The surface covered by this nanobody, on a pyridoxamine 5'-phosphate oxidase family protein from Actinomycetota, comprised a patch of β-strands, one face of a neighbouring helix and the long loop that followed that helix. All structures and effects on binding described here came from computational prediction, not from laboratory measurement.

Target sequence: MAYSQTEMAGPDGGRGIPRELSRSEIDEFLRGQRIARLGCHAGGAAYVVPLIYAYDDGAVVTVTTEGRKTAMLRENPQVCVEVDEYDADGKGSWRSVIAHGKCEELKGDAIDSALALLRERFARTAGRSGEPRDLGPHVVVLRITLDEISGRTVQR

Starting nanobody: EVQLLESGGGEVQPGGSLRLSCAASGFTLSSYLMSWYRQAPGKQREWVSTIWRDGSTYYAESVKGRFTISRDNAKNTLYLQMSSLRAEDTAVYYCAKTKSDSPDPALAILLGNYWGQGTLVTVKP

Here is the predicted structure of the unmutated complex.
């Protein structure tokens, strides 16, 4: 069953009122967070890993190394992405986003664009301009185009 | 202060061999991802080889089977053994250390490198 129950009974001790995030709130939330959980599935096995990421309006980009997740993604590029934030205010508020998506390994100039977004998000400014794009075969740059995006929040 | 000092470059005949060295100071070399890059005249700097903290090694296709990256942790020195050299291997070779202090490989890639001054390798035509 899809995310159709938008009115949660307050999980109290929270006393908060649950609701769905709007698309603009989802975009703001995804731009503001740094870690996503990527769910992969291939060969009847599920695998979940945390990734640092940058948000690019409807997609997330990341850089990683060869391993189990990349092998699974080559077999089945359909993924789930989850991002959440619990109790950042110390009052029991939380936000979460779940999305489905399709993962793509980037090539050529698309690598440069994705790395620029990631560096803007994570690097201190003065990184060397023109850092080499070809980082070797063990380095994989991913773009995950998101669809079926939903978000929830409970605020106090 | 991070310092990287390359040496061992020079002129060599086709089919010849050279060993490049990169003496590191200001950090423990084996605790970081270390790489060799090269830059031919008029070209962009390109990746040659990487050695990871766990000792795993990786090579660009153009040098695989001819070049070997290694390190001597006691001397805090990175090496590139080059053999079967060709004219297209002519370049300035650079030692590189990631700027990241994090064990996260994504950050090691994203934050860029400290670079040495380079050492010139010329393979005669």

Residues were numbered sequentially along each chain, without an antibody numbering scheme. In the starting model, the binder's CDR3 reached the strands, helix and loop, while its framework and CDR2 lay mainly along the loop. Each round altered the best design so far, termed the reference, and was judged against it.

Round 1 introduced Y58E in CDR2, where the tyrosine had rested against target H138. The predicted effect on binding was a reduction. The variant could not be placed on the target with confidence, so its contacts were unknown, but glutamate may have been a poor substitute for a broad aromatic surface.

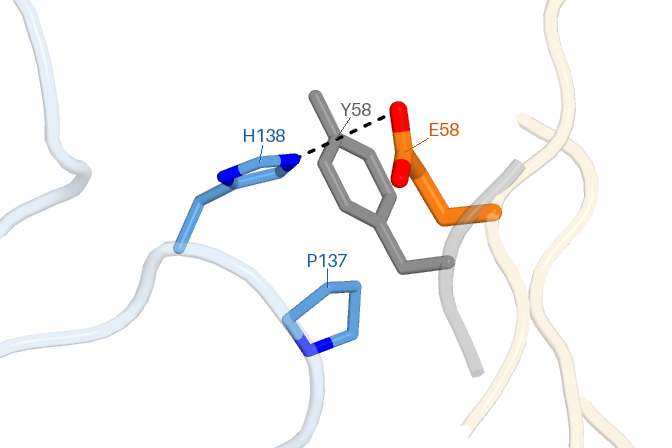
Y58E beside target P137 and H138, with the old side chain in gray, the new one in orange and target residues in blue. Only one of the repeated predictions is pictured each time, with dashes for its possible hydrogen bonds; some don't hold up in repeat predictions, and the text doesn't count them.

Round 2 tested L110F in CDR3, where leucine touched target V63, L118 and R119 and made a backbone hydrogen bond to R119. Swapped into the reference, the change left predicted binding about the same and was not kept. The ring additionally reached target I52 and F122, but neighbouring binder residues lost contacts with I52, V63 and F122, suggesting that packing had merely been redistributed.

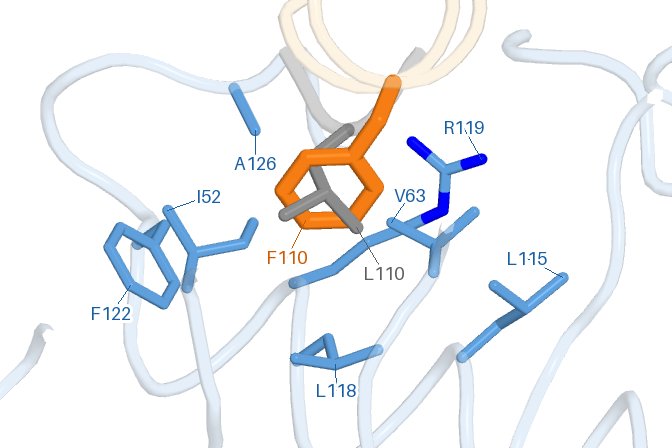
L110F among target I52, V63, L118, R119 and F122.

Round 3 made the CDR3 change I109T, replacing an isoleucine that lay against target V63, L135 and V139. The binder bearing it was predicted to stick far better and became the reference. Threonine touched only target L135, while binder Y37 gained a hydrogen bond to the backbone of target D134, and binder T50 and Y58 met target P137. A smaller, more polar residue may have let the target loop settle against the nanobody, although some strand contacts were lost.

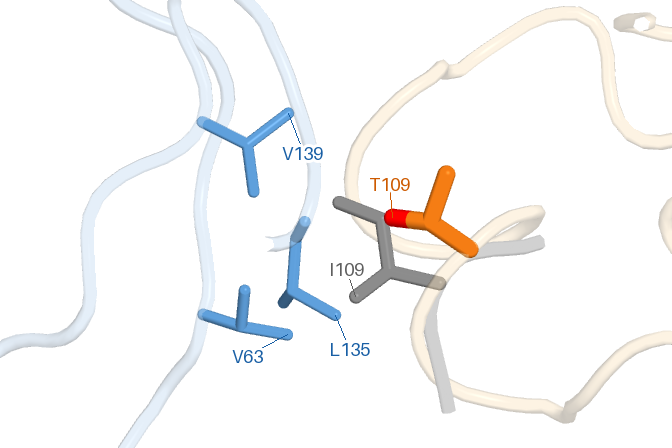
I109T with target V63, L135 and V139.

Round 4 examined P103S, at a CDR3 proline with no persistent target contact. The computed effect was a large reduction in binding. Serine also stayed clear of the target, and binder T50 lost target P137. These contacts did not explain so large an effect.

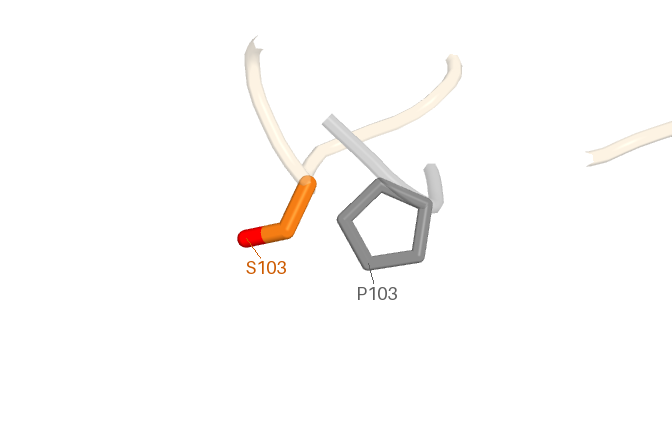
P103S, with no target residue near enough to be drawn.

Round 5 combined S56D/L110F; the CDR2 serine had no lasting target contact, and the leucine now touched target V63 and L118. Together the changes impaired predicted binding. D56 remained off the target and F110 added target R119 and L135, but binder A106 and L111 lost target V63 and A123, respectively. Neither change was tested alone in this reference, so the cost could not be assigned.

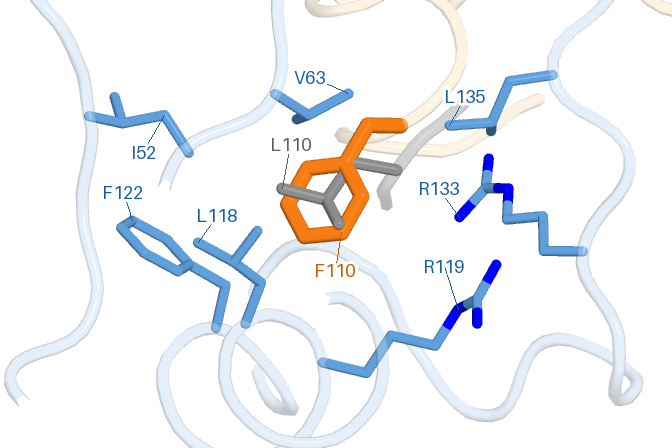
L110F with target V63, L118, R119 and L135 among the surrounding residues.

Round 6 applied T109N to the threonine adjoining target L135. The resulting binder was expected to stick far worse than the reference. Asparagine kept that contact and hydrogen-bonded to the L135 backbone, while binder P105 lost target T65. Polarity alone thus seemed insufficient, and threonine's compact, branched shape probably mattered.

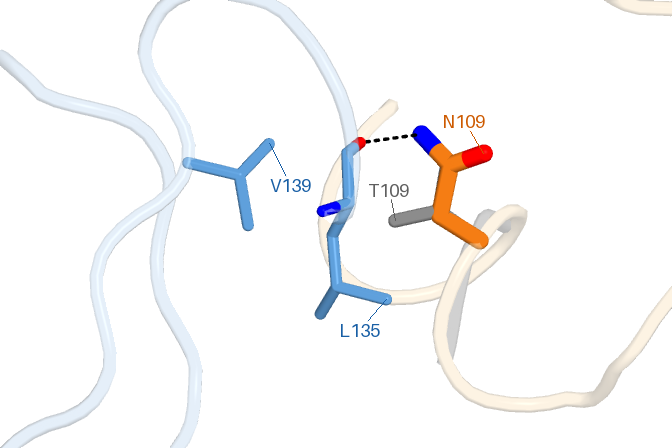
T109N beside target L135 and V139.

Round 7 introduced N113G in CDR3, where asparagine hydrogen-bonded to target E131 through both side chain and backbone. The predicted effect was a large loss of binding. No reliable placement emerged; removing the side chain may have both eliminated an anchor and loosened CDR3.

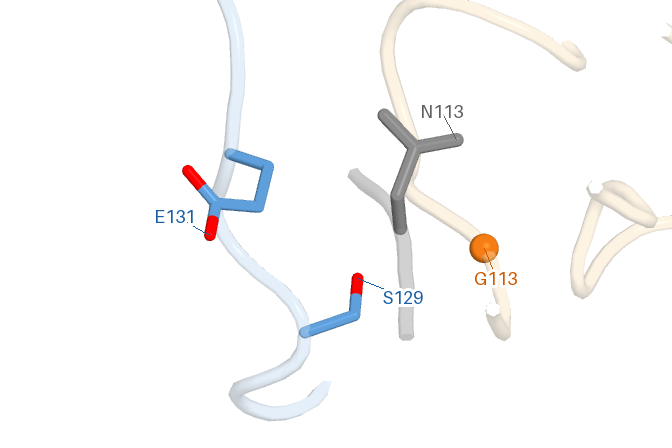
N113G near target S129 and E131.

Round 8 tested L107N, at a CDR3 leucine that only grazed target I52. The change did not appreciably alter modelled binding and was set aside. Asparagine touched I52 and hydrogen-bonded to the backbones of target I52 and V63, gains perhaps offset as binder A106 lost its packing with target T65 and V139.

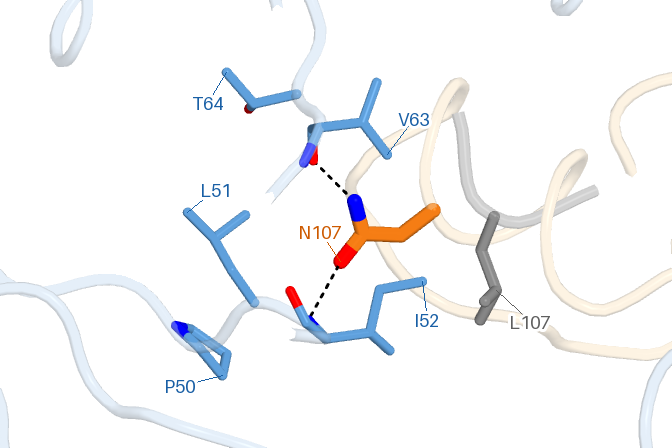
L107N with target L51, I52, V63 and T64.

Round 9 paired Y58A/L110Y, replacing a tyrosine that met target P137 and H138 and a leucine that met target V63 and L118. This binder was predicted to stick far worse than the reference. Its position on the target was uncertain, and either the missing ring or a hydroxyl introduced among nonpolar residues could have been responsible.

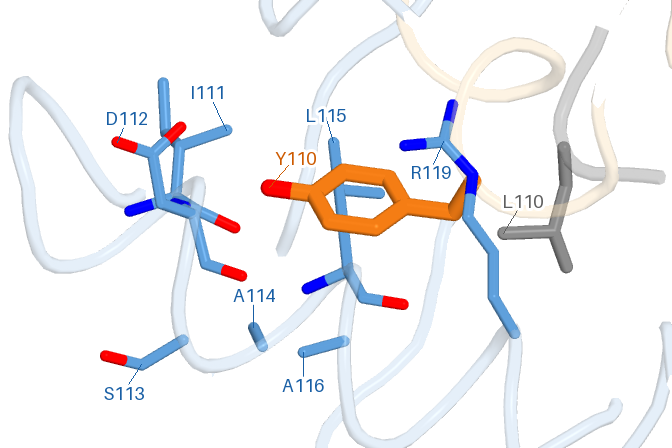
L110Y, with the variant laid onto the earlier design's pose, near target D112, L115, A116 and R119.

Round 10 made the change T109R, again at the contact with target L135. Judged against the reference, the computed effect was a large reduction in binding. Arginine hydrogen-bonded to the L135 backbone, but binder T50 and A106 lost packing with target P137 and T65, respectively. As with asparagine, the added bond apparently could not compensate for a larger side chain.

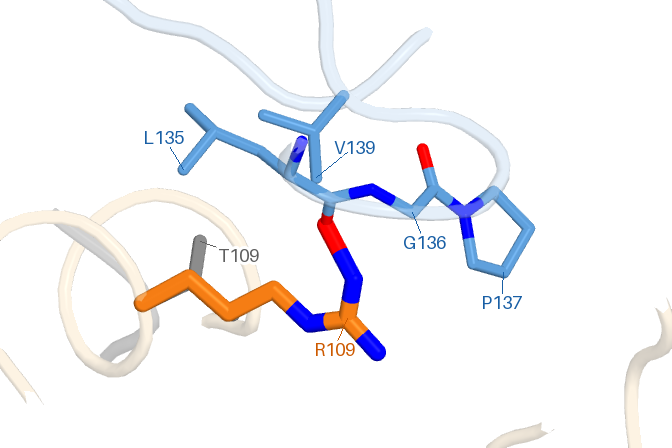
T109R alongside target L135, G136, P137 and V139.

Round 11 combined W52L/N113F; the CDR2 tryptophan had leaned on target H138, and the asparagine had hydrogen-bonded to target E131. The pair boosted predicted binding and was carried forward. L52 only brushed H138 and F113 lay against target P132, while binder T50 reached H138 and binder T109 hydrogen-bonded to it. Aromatic rings pack well against proline, and the smaller leucine may have freed room around the histidine, but the contributions were not separated.

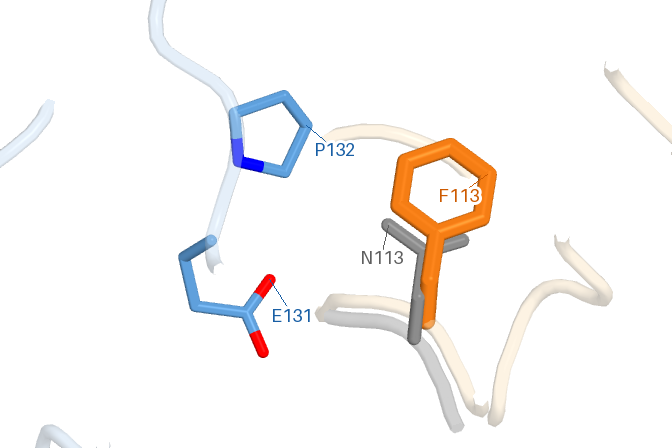
N113F beside target E131 and P132.

Round 12 introduced P105T/A106Q in CDR3. The proline touched target T65, while the alanine nestled among target V63, T64, T65 and V139, with a backbone hydrogen bond to T65. The variant was expected to stick far worse than the reference. T105 only skimmed target T64, Q106 extended toward target L51 and I52, and hydrogen bonds to target T65, D134 and H138 disappeared. Glutamine may have been too large, although losing the rigid proline could also have contributed.

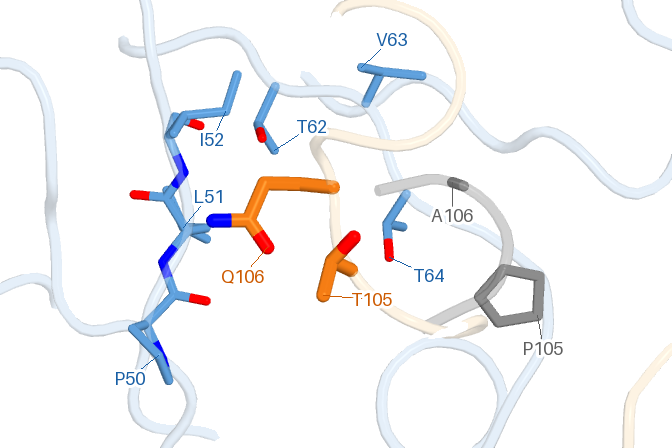
P105T/A106Q, with the old binder laid onto the new pose, near target L51, I52, V63 and T64.

Round 13 tested D104G/P105L, where the CDR3 aspartate hydrogen-bonded to target T65 and the proline rested against it. The predicted effect was a large reduction in binding. Neither new residue held a contact, the binder shifted, and its A106 also parted from T65. The original pair probably helped to hold CDR3 against the strand.

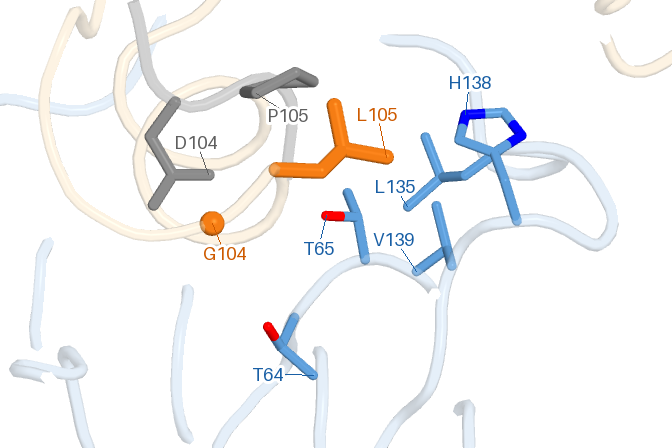
D104G/P105L with target T64, T65, L135, H138 and V139.

Round 14 examined A106G, at the alanine surrounded by target V63, T64, T65 and V139. Placed in the reference, the change severely impaired modelled binding. Glycine retained the backbone hydrogen bond to T65 but none of the packing, suggesting that the methyl group filled a small hollow and perhaps also restrained the backbone.

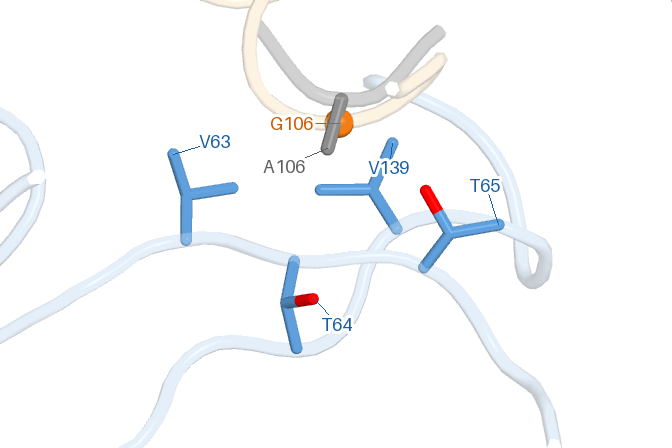
A106G among target V63, T64, T65 and V139.

Round 15 combined P103S/L110F. The proline still lacked a stable contact, and the leucine touched target V63, L118 and R119. The binder bearing both was predicted to stick better and became the reference. S103 stayed off the target, whereas F110 spanned target I52, V63, L118 and F122 and kept the backbone hydrogen bond to R119. Binder L107 and F113 gained contacts with target I52 and L135, respectively. Neither change had helped alone earlier, so the benefit presumably depended on their pairing or on the W52L/N113F background.

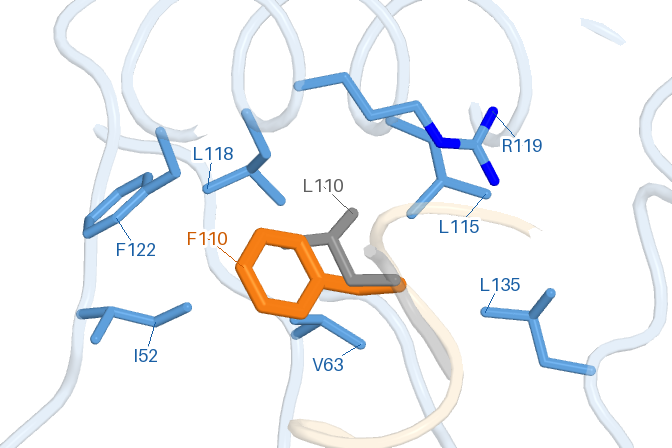
L110F surrounded by target I52, V63, L118, R119 and F122.

Round 16 applied T109I, restoring the starting residue where threonine touched target L135. The computed effect was a large reduction in binding. Isoleucine additionally reached target H138 and V139, but binder W47 and Y58 lost packing with target D134 and P137, respectively. Consistent with round 3, extra bulk here seemed to disturb the seating of the target loop.

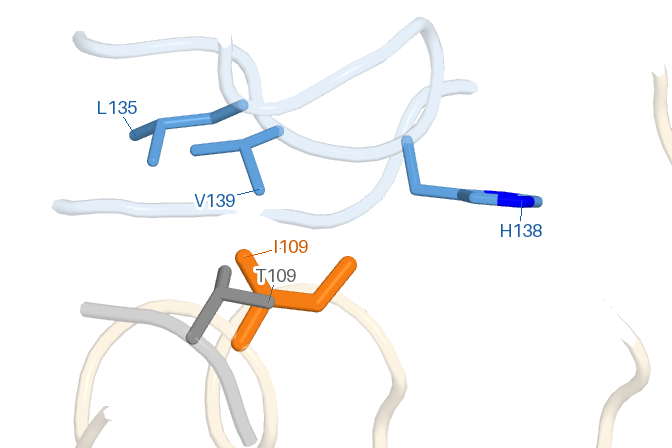
T109I with target L135, H138 and V139.

Round 17 introduced T50F in CDR2, where threonine lay against target P137. Swapped into the reference, it strongly impaired predicted binding. The ring covered target G136 and P137, but binder A106 lost target V63 and binder T109 lost target L135. The larger residue may have displaced CDR3 from its close fit.

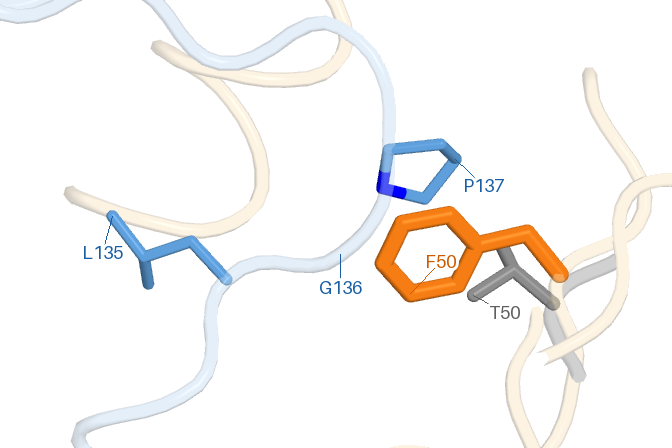
T50F beside target L135, G136 and P137.

The best design overall came from round 15. It carried W52L/P103S/I109T/L110F/N113F, had a confidently modelled interface and was predicted to bind far better than the starting nanobody.

Final nanobody: EVQLLESGGGEVQPGGSLRLSCAASGFTLSSYLMSWYRQAPGKQREWVSTILRDGSTYYAESVKGRFTISRDNAKNTLYLQMSSLRAEDTAVYYCAKTKSDSSDPALATFLGFYWGQGTLVTVKP

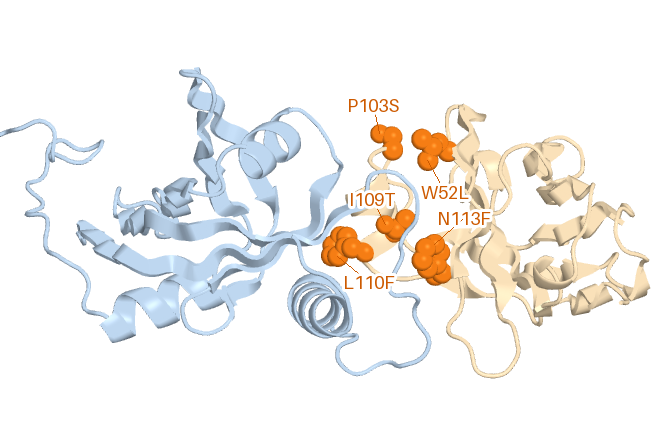
The whole final complex, with the target in pale blue, the binder in pale orange and side chains differing from the start as orange spheres.

Taken together, the predictions favored a closely fitted CDR3. Against the target strand from V63 to T65, this meant alanine at binder position 106, supported by the D104 and P105 pair. Binder position 110 suited a large hydrophobic residue between target I52, V63, L118 and F122, with phenylalanine preferred only alongside the other retained changes. Along the target loop, the models favored compact threonine at binder position 109 and a side chain at 113 able to engage target E131 or P132. Binder Y37, W47, Y58 and W115 supplied aromatic surfaces along that loop, though only Y58 was varied. The predictions disfavored glycine at binder positions 106 and 113, glutamate at 58, and added bulk at 50 or 109, even when the larger residue made new contacts of its own.